# Changing a helical minibinder against a bacterial ferredoxin

The starting design was a 91-residue minibinder that laid its first and fourth helices against a bacterial ferredoxin. The structures and effects on binding described here are a model's plausible estimates, and none was measured.

Target: MSKVTTTESKSEAVRKDGHTITVDLDKCISAGPCSIAAPLTFLLRDSDGKAIISDPDGDTLDAVMEAARSCPVLAIIIKDKTGKQLFP

Starting design: SSEEEEMRRRLLKLMRRAIGIMKDIVRAEGASSEIVDILDEIYRLAREADFEALRRAIRRVKRRVRHHEQLAMYARWMRRLYRLLKEVHEQ

Folding the sequences together gives this model.
Amino acid sequence: MSKVTTTESKSEAVRKDGHTITVDLDKCISAGPCSIAAPLTFLLRDSDGKAIISDPDGDTLDAVMEAARSCPVLAIIIKDKTGKQLFP
Amino acid sequence: SSEEEEMRRRLLKLMRRAIGIMKDIVRAEGASSEIVDILDEIYRLAREADFEALRRAIRRVKRRVRHHEQLAMYARWMRRLYRLLKEVHEQ
Repeated sequence: MSKVTTTESKSEAVRKDGHTITVDLDKCISAGPCSIAAPLTFLLRDSDGKAIISDPDGDTLDAVMEAARSCPVLAIIIKDKTGKQLFP
Repeated sequence: SSEEEEMRRRLLKLMRRAIGIMKDIVRAEGASSEIVDILDEIYRLAREADFEALRRAIRRVKRRVRHHEQLAMYARWMRRLYRLLKEVHEQ
């Protein structure tokens, strides 16, 4: 299982396929569509409803990319295994 | 197991949230109340674990909203939630 690091300002993990998911918790407005799009990867935290990473390998990369695109404030950053930012 | 029951509750909560968002969009755009009725049926069927009826109801909504970009997106996501709910139930 890939390690998830969640701080006050971000939730971050590297997937087994080498992609990095970062949720900017300062930007996140608890809109919710990312957790619907990638329901195993993102968990809405009970304290404030913000999306943190639960299982970074739980959904397909396509579902994770769809989740990132769904965020109205672009709080989800995706990088490939070379460190190139794929989204936004 | 307790992990599977927690995952079931989590998935049902997400299904309800998706339905709520879709109902808000439908009502804001003055679309047919029939779609709202099917969405209410979807949540009931999900809670009852009637997966054959649930699959059919989600398909009905998906067909009716296929030309609306945002609603079609939520309909696709409901189908994923359905598959996960079924998988968790069968474990």

On helix 1, M7 rested on target L40, L14 on S35 and P39, R17 on I36 and L44, and A18 on I36. R10 hydrogen-bonded to the target backbone at P39 and F42 and lay against L43.

On helix 4, W77 covered target P33, I36, A37, E66 and S70 and hydrogen-bonded to E66. R76 and R80 formed salt bridges with that glutamate, and R80 also bonded to the backbone of A37. L81 met target P39, and L84 met P39 and L40.

Each mutant was compared with its parent, the best design up to that point.

## L14D and L81F

The mutant with L14D and L81F was predicted to bind more weakly. Both leucines had touched target P39, and the replacements could not be placed reliably. Burying aspartate's charge or fitting phenylalanine's ring there may have been costly.

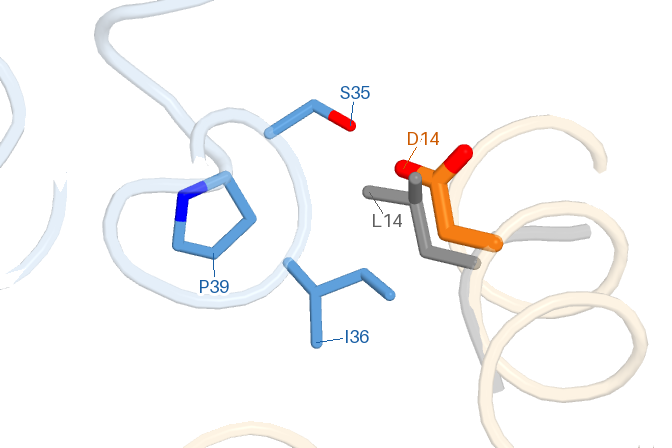
L14D overlaid on the parent's pose near target S35, I36 and P39, with the old side chain gray, the new one orange and target residues blue. Dashes in these pictures mark polar contacts in a single prediction; only those that persist from model to model count as bonds in the text.

## L14F and I21F

With L14F and I21F, the modelled interaction got weaker. L14 had fitted against target S35 and P39, while I21 only grazed I36. No dependable pose emerged; the aromatic rings may have preserved hydrophobicity at the expense of fit.

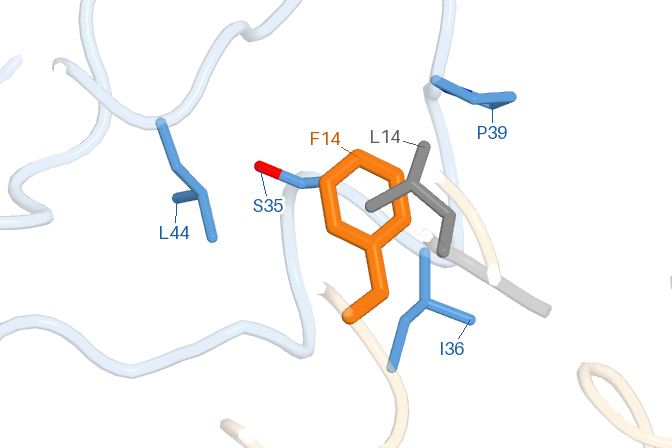
L14F beside target S35, I36, P39 and L44.

## A18W and I21V

Combining A18W with I21V was predicted to diminish binding. Alanine's methyl group had sat against target I36, so tryptophan plausibly crowded it. The mutant's placement was uncertain, however, and shortening I21 may also have mattered.

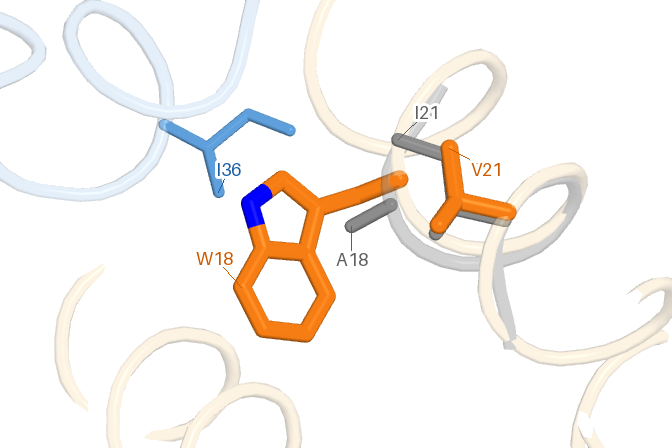
A18W and I21V overlaid on the parent's pose near target I36.

## L11K and A18L

L11K with A18L gave weaker predicted binding and no trustworthy pose. Leucine again added bulk where A18 met target I36, while lysine brought charge to a position that had brushed P39. Either could have been responsible.

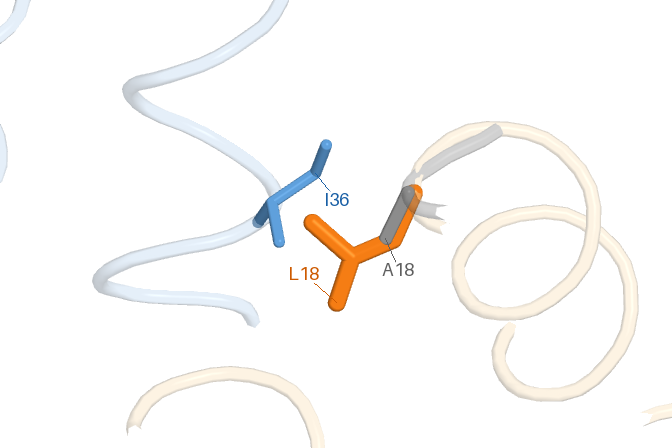
A18L overlaid on the parent's pose near target I36.

## M7H and R17T

The modelled interaction weakened with M7H and R17T. Long, flexible side chains had reached target L40 from position 7, and I36 and L44 from position 17. Histidine and threonine may have covered these nonpolar residues less well, though their contacts were unresolved.

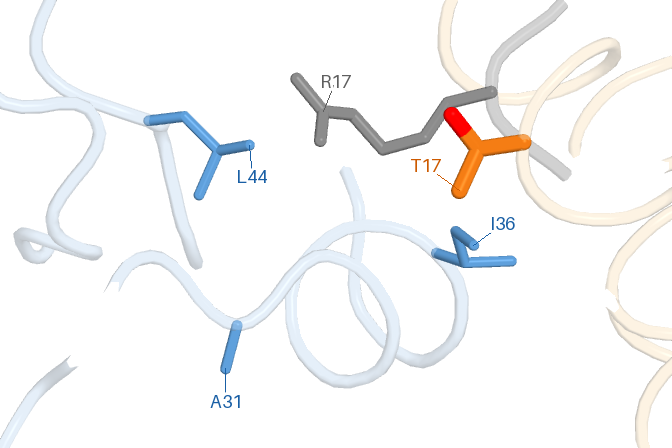
R17T beside target A31, I36 and L44.

## M7L and W77Y

Together, M7L and W77Y were predicted to diminish binding. Although both changes were conservative, the complex became uncertain. Tyrosine may not have matched tryptophan's broad coverage and hydrogen bond to target E66, or branched leucine may have fitted L40 differently.

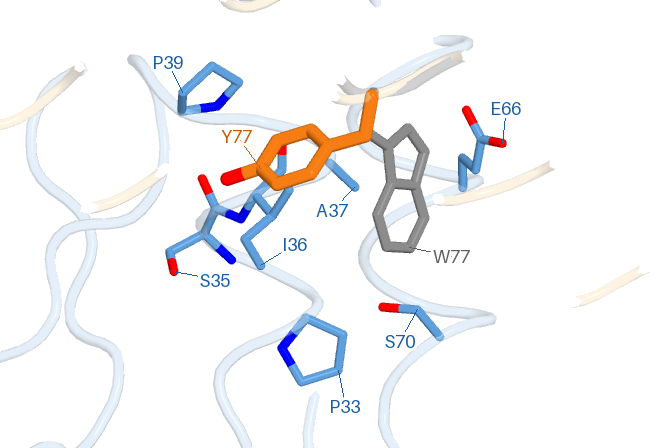
W77Y overlaid on the parent's pose near target P33, S35, I36, A37, P39, E66 and S70.

## Y74I

The Y74I mutant was predicted to bind more weakly. Tyrosine had only skimmed target P33 and I36, yet the mutant lacked a reliable pose. Such light contact offered little explanation.

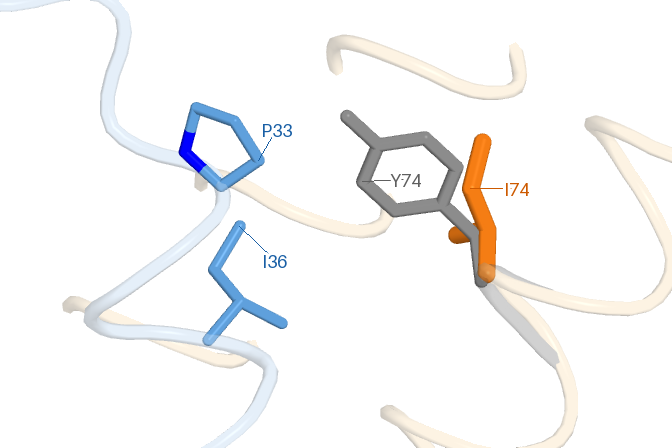
Y74I overlaid on the parent's pose near target P33 and I36.

## W77V and R80S

Predicted binding fell with W77V and R80S, and the docking was uncertain. The original residues had both engaged target A37 and E66. Valine cannot supply tryptophan's side-chain hydrogen bond, nor serine a salt bridge, which probably left this patch poorly served.

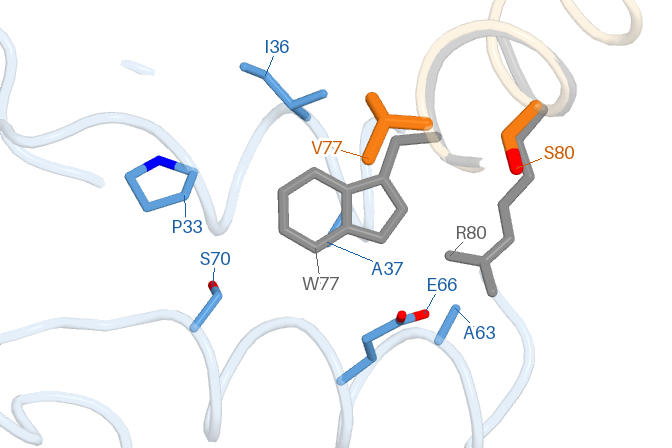
W77V and R80S overlaid on the parent's pose near target P33, I36, A37, A63, E66 and S70.

## I19V and A31L

The binder changes I19V and A31L were predicted to boost binding greatly, and this mutant became the parent. Neither helix 1 position 19 nor loop position 31 touched the target steadily, before or after, and W77 lost contact with target P33. The contacts did not explain the gain; altered packing within the binder was one possibility.

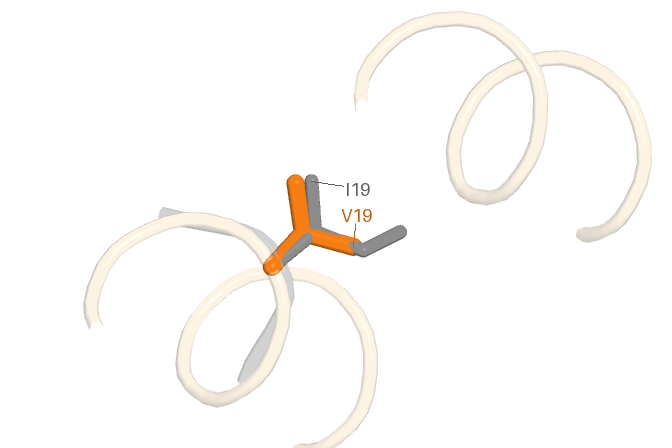
I19V, with no target residue close enough to draw.

## R10Y and L14A

With R10Y and L14A, the modelled interaction became far weaker and had no reliable geometry. In the new parent, R10 had hydrogen-bonded to target S54 and the backbone of P39, L40 and F42. Tyrosine probably could not reproduce that network, while alanine offered less surface to target S35 and P39.

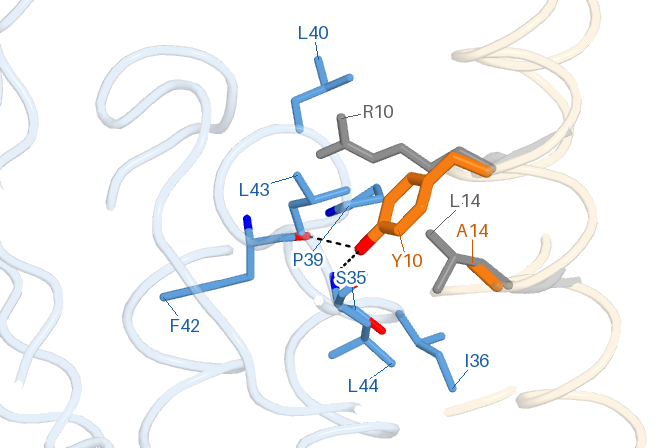
R10Y and L14A beside target S35, I36, P39, L40, F42, L43 and L44.

## R17M

R17M was predicted to tighten binding and was carried forward. Methionine gave up arginine's hydrogen bond to the backbone of target A31 but still lay against G32, I36 and L44. This largely nonpolar patch seemed to prefer an uncharged chain with enough reach to cover it.

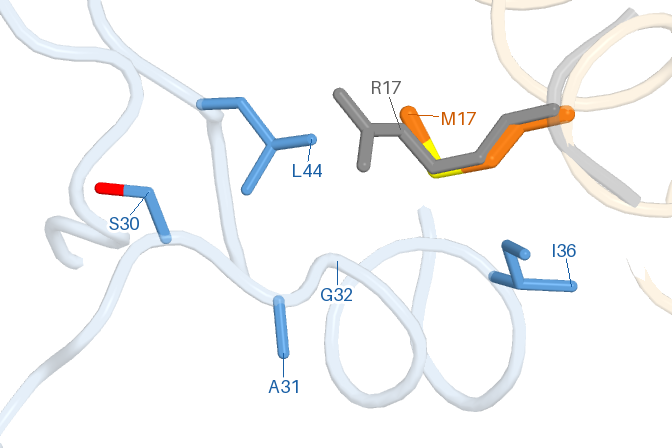
R17M beside target S30, A31, G32, I36 and L44.

## M17L and E34R

The modelled interaction got stronger with M17L and E34R, making this mutant the parent. Leucine kept target G32 and I36 but lost L44. Position 34, on helix 2, made no lasting target contact with either charge. Leucine's fit or the charge reversal might have helped, but their effects could not be separated.

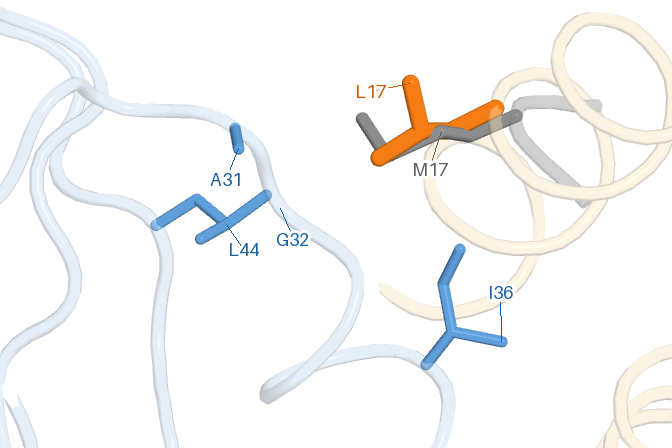
M17L beside target A31, G32, I36 and L44.

## L17I and R80L

The mutant carrying L17I and R80L was predicted to bind much more weakly, with no settled pose. R80 had by then paired with target D59, a salt bridge leucine cannot make. Isoleucine, which branches nearer the backbone, may also have fitted target G32 and I36 poorly.

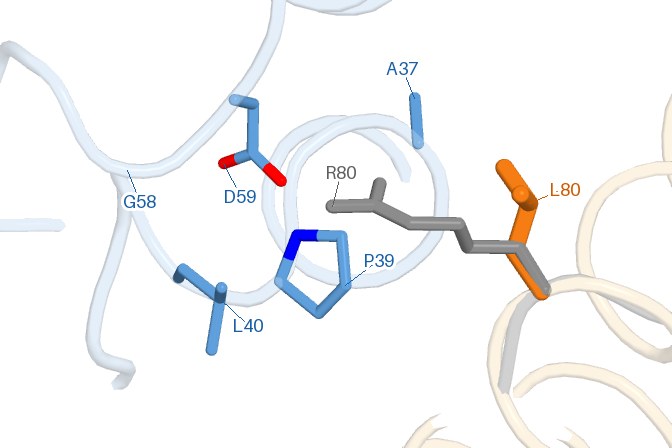
R80L overlaid on the parent's pose near target A37, P39, L40, G58 and D59.

## R76M

R76M was predicted to diminish binding. The salt bridge to target E66 gave way to a glancing contact, and binder R80 switched from target D59 to E66. Keeping both arginines apparently let the binder satisfy both acidic residues.

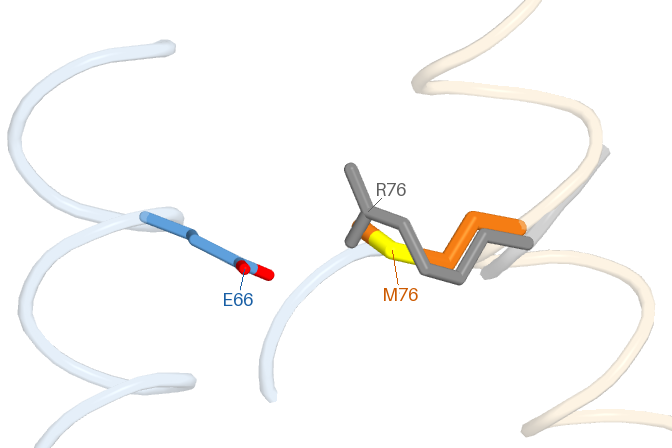
R76M beside target E66.

## R10M

Predicted binding dropped sharply with R10M. Methionine only brushed target P39 and L43, and the hydrogen bonds to S54 and the target backbone disappeared. Because this change came alone, it pointed to arginine's hydrogen-bond donors, which methionine and the earlier tyrosine could not match.

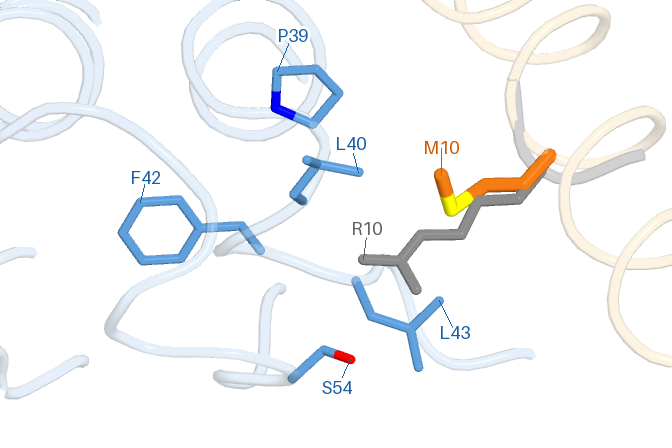
R10M beside target P39, L40, F42, L43 and S54.

## W77R and L81P

W77R and L81P made the modelled interaction much weaker and left the pose unresolved. Arginine might pair with target E66, but it lacks the ring that covered I36 and A37. Proline replaced the leucine touching target P39 and may have distorted helix 4.

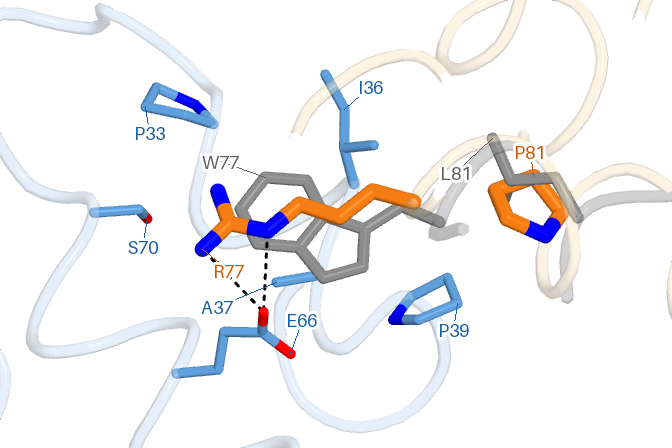
W77R and L81P beside target P33, I36, A37, P39, E66 and S70.

## Y74R and L81I

Y74R with L81I was predicted to diminish binding greatly. In this parent, Y74 had rested on target I36 and L81 on P39. The new contacts were uncertain, but charge beside I36 or different branching against P39 could have upset the packing.

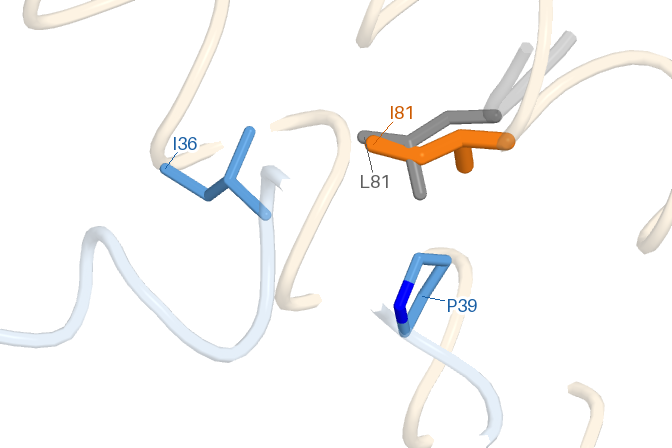
L81I beside target I36 and P39.

## L17R and A18V

Far weaker binding was predicted for L17R with A18V, and no convincing pose emerged. Both positions had touched target I36. Restoring arginine brought back the charge whose removal had helped, while valine may have crowded the space that alanine occupied.

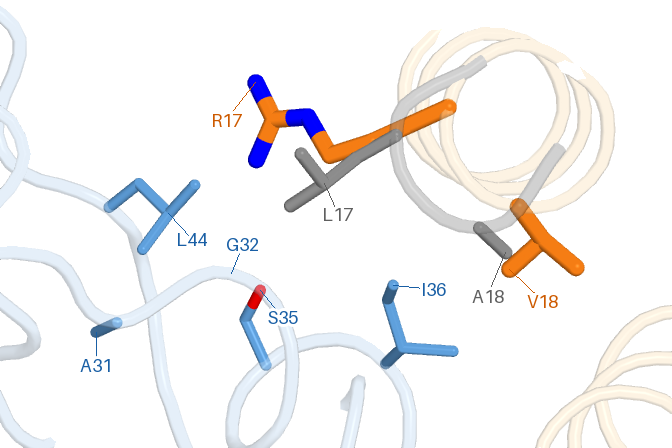
L17R and A18V beside target A31, G32, S35, I36 and L44.

## The final design

The best design was the mutant made with M17L and E34R. Relative to the start it carried R17L, I19V, A31L and E34R, and it was predicted to bind far more tightly, with a confidently modelled interface.

Final design: SSEEEEMRRRLLKLMRLAVGIMKDIVRAEGLSSRIVDILDEIYRLAREADFEALRRAIRRVKRRVRHHEQLAMYARWMRRLYRLLKEVHEQ

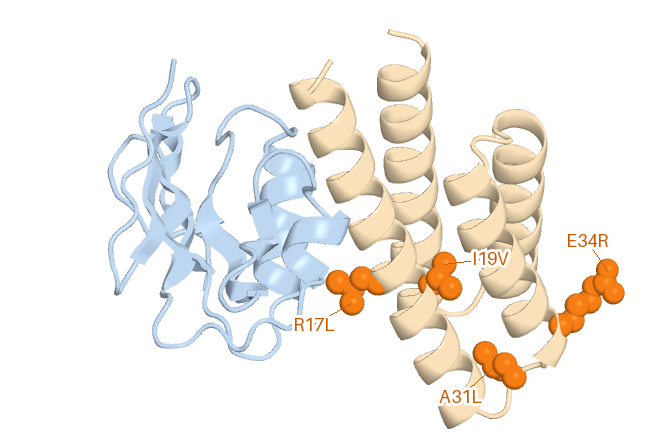
The final complex, with the target pale blue, the binder pale orange and side chains that differ from the start as orange spheres.

## What this target wants

The predictions favored nonpolar cover over target I36, P39 and L40, flanked by polar contacts. The clearest evidence supported binder R10 for backbone hydrogen bonds, R76 for target E66, and methionine or leucine at position 17. Y74 also resisted replacement by isoleucine.

Paired changes gave less direct support for M7, L14 and L81 as packing residues, a small alanine at 18, tryptophan's broad ring at 77, and R80 for target D59. L84 contacted target P39 and L40 but was never varied. V19, L31 and R34 accompanied predicted gains without steady target contact.

The predictions argued against removing the interface arginines at 10, 76 and 80. More tentatively, they disfavored enlarging position 18, shrinking 77, putting charge on the nonpolar patch and introducing proline into helix 4.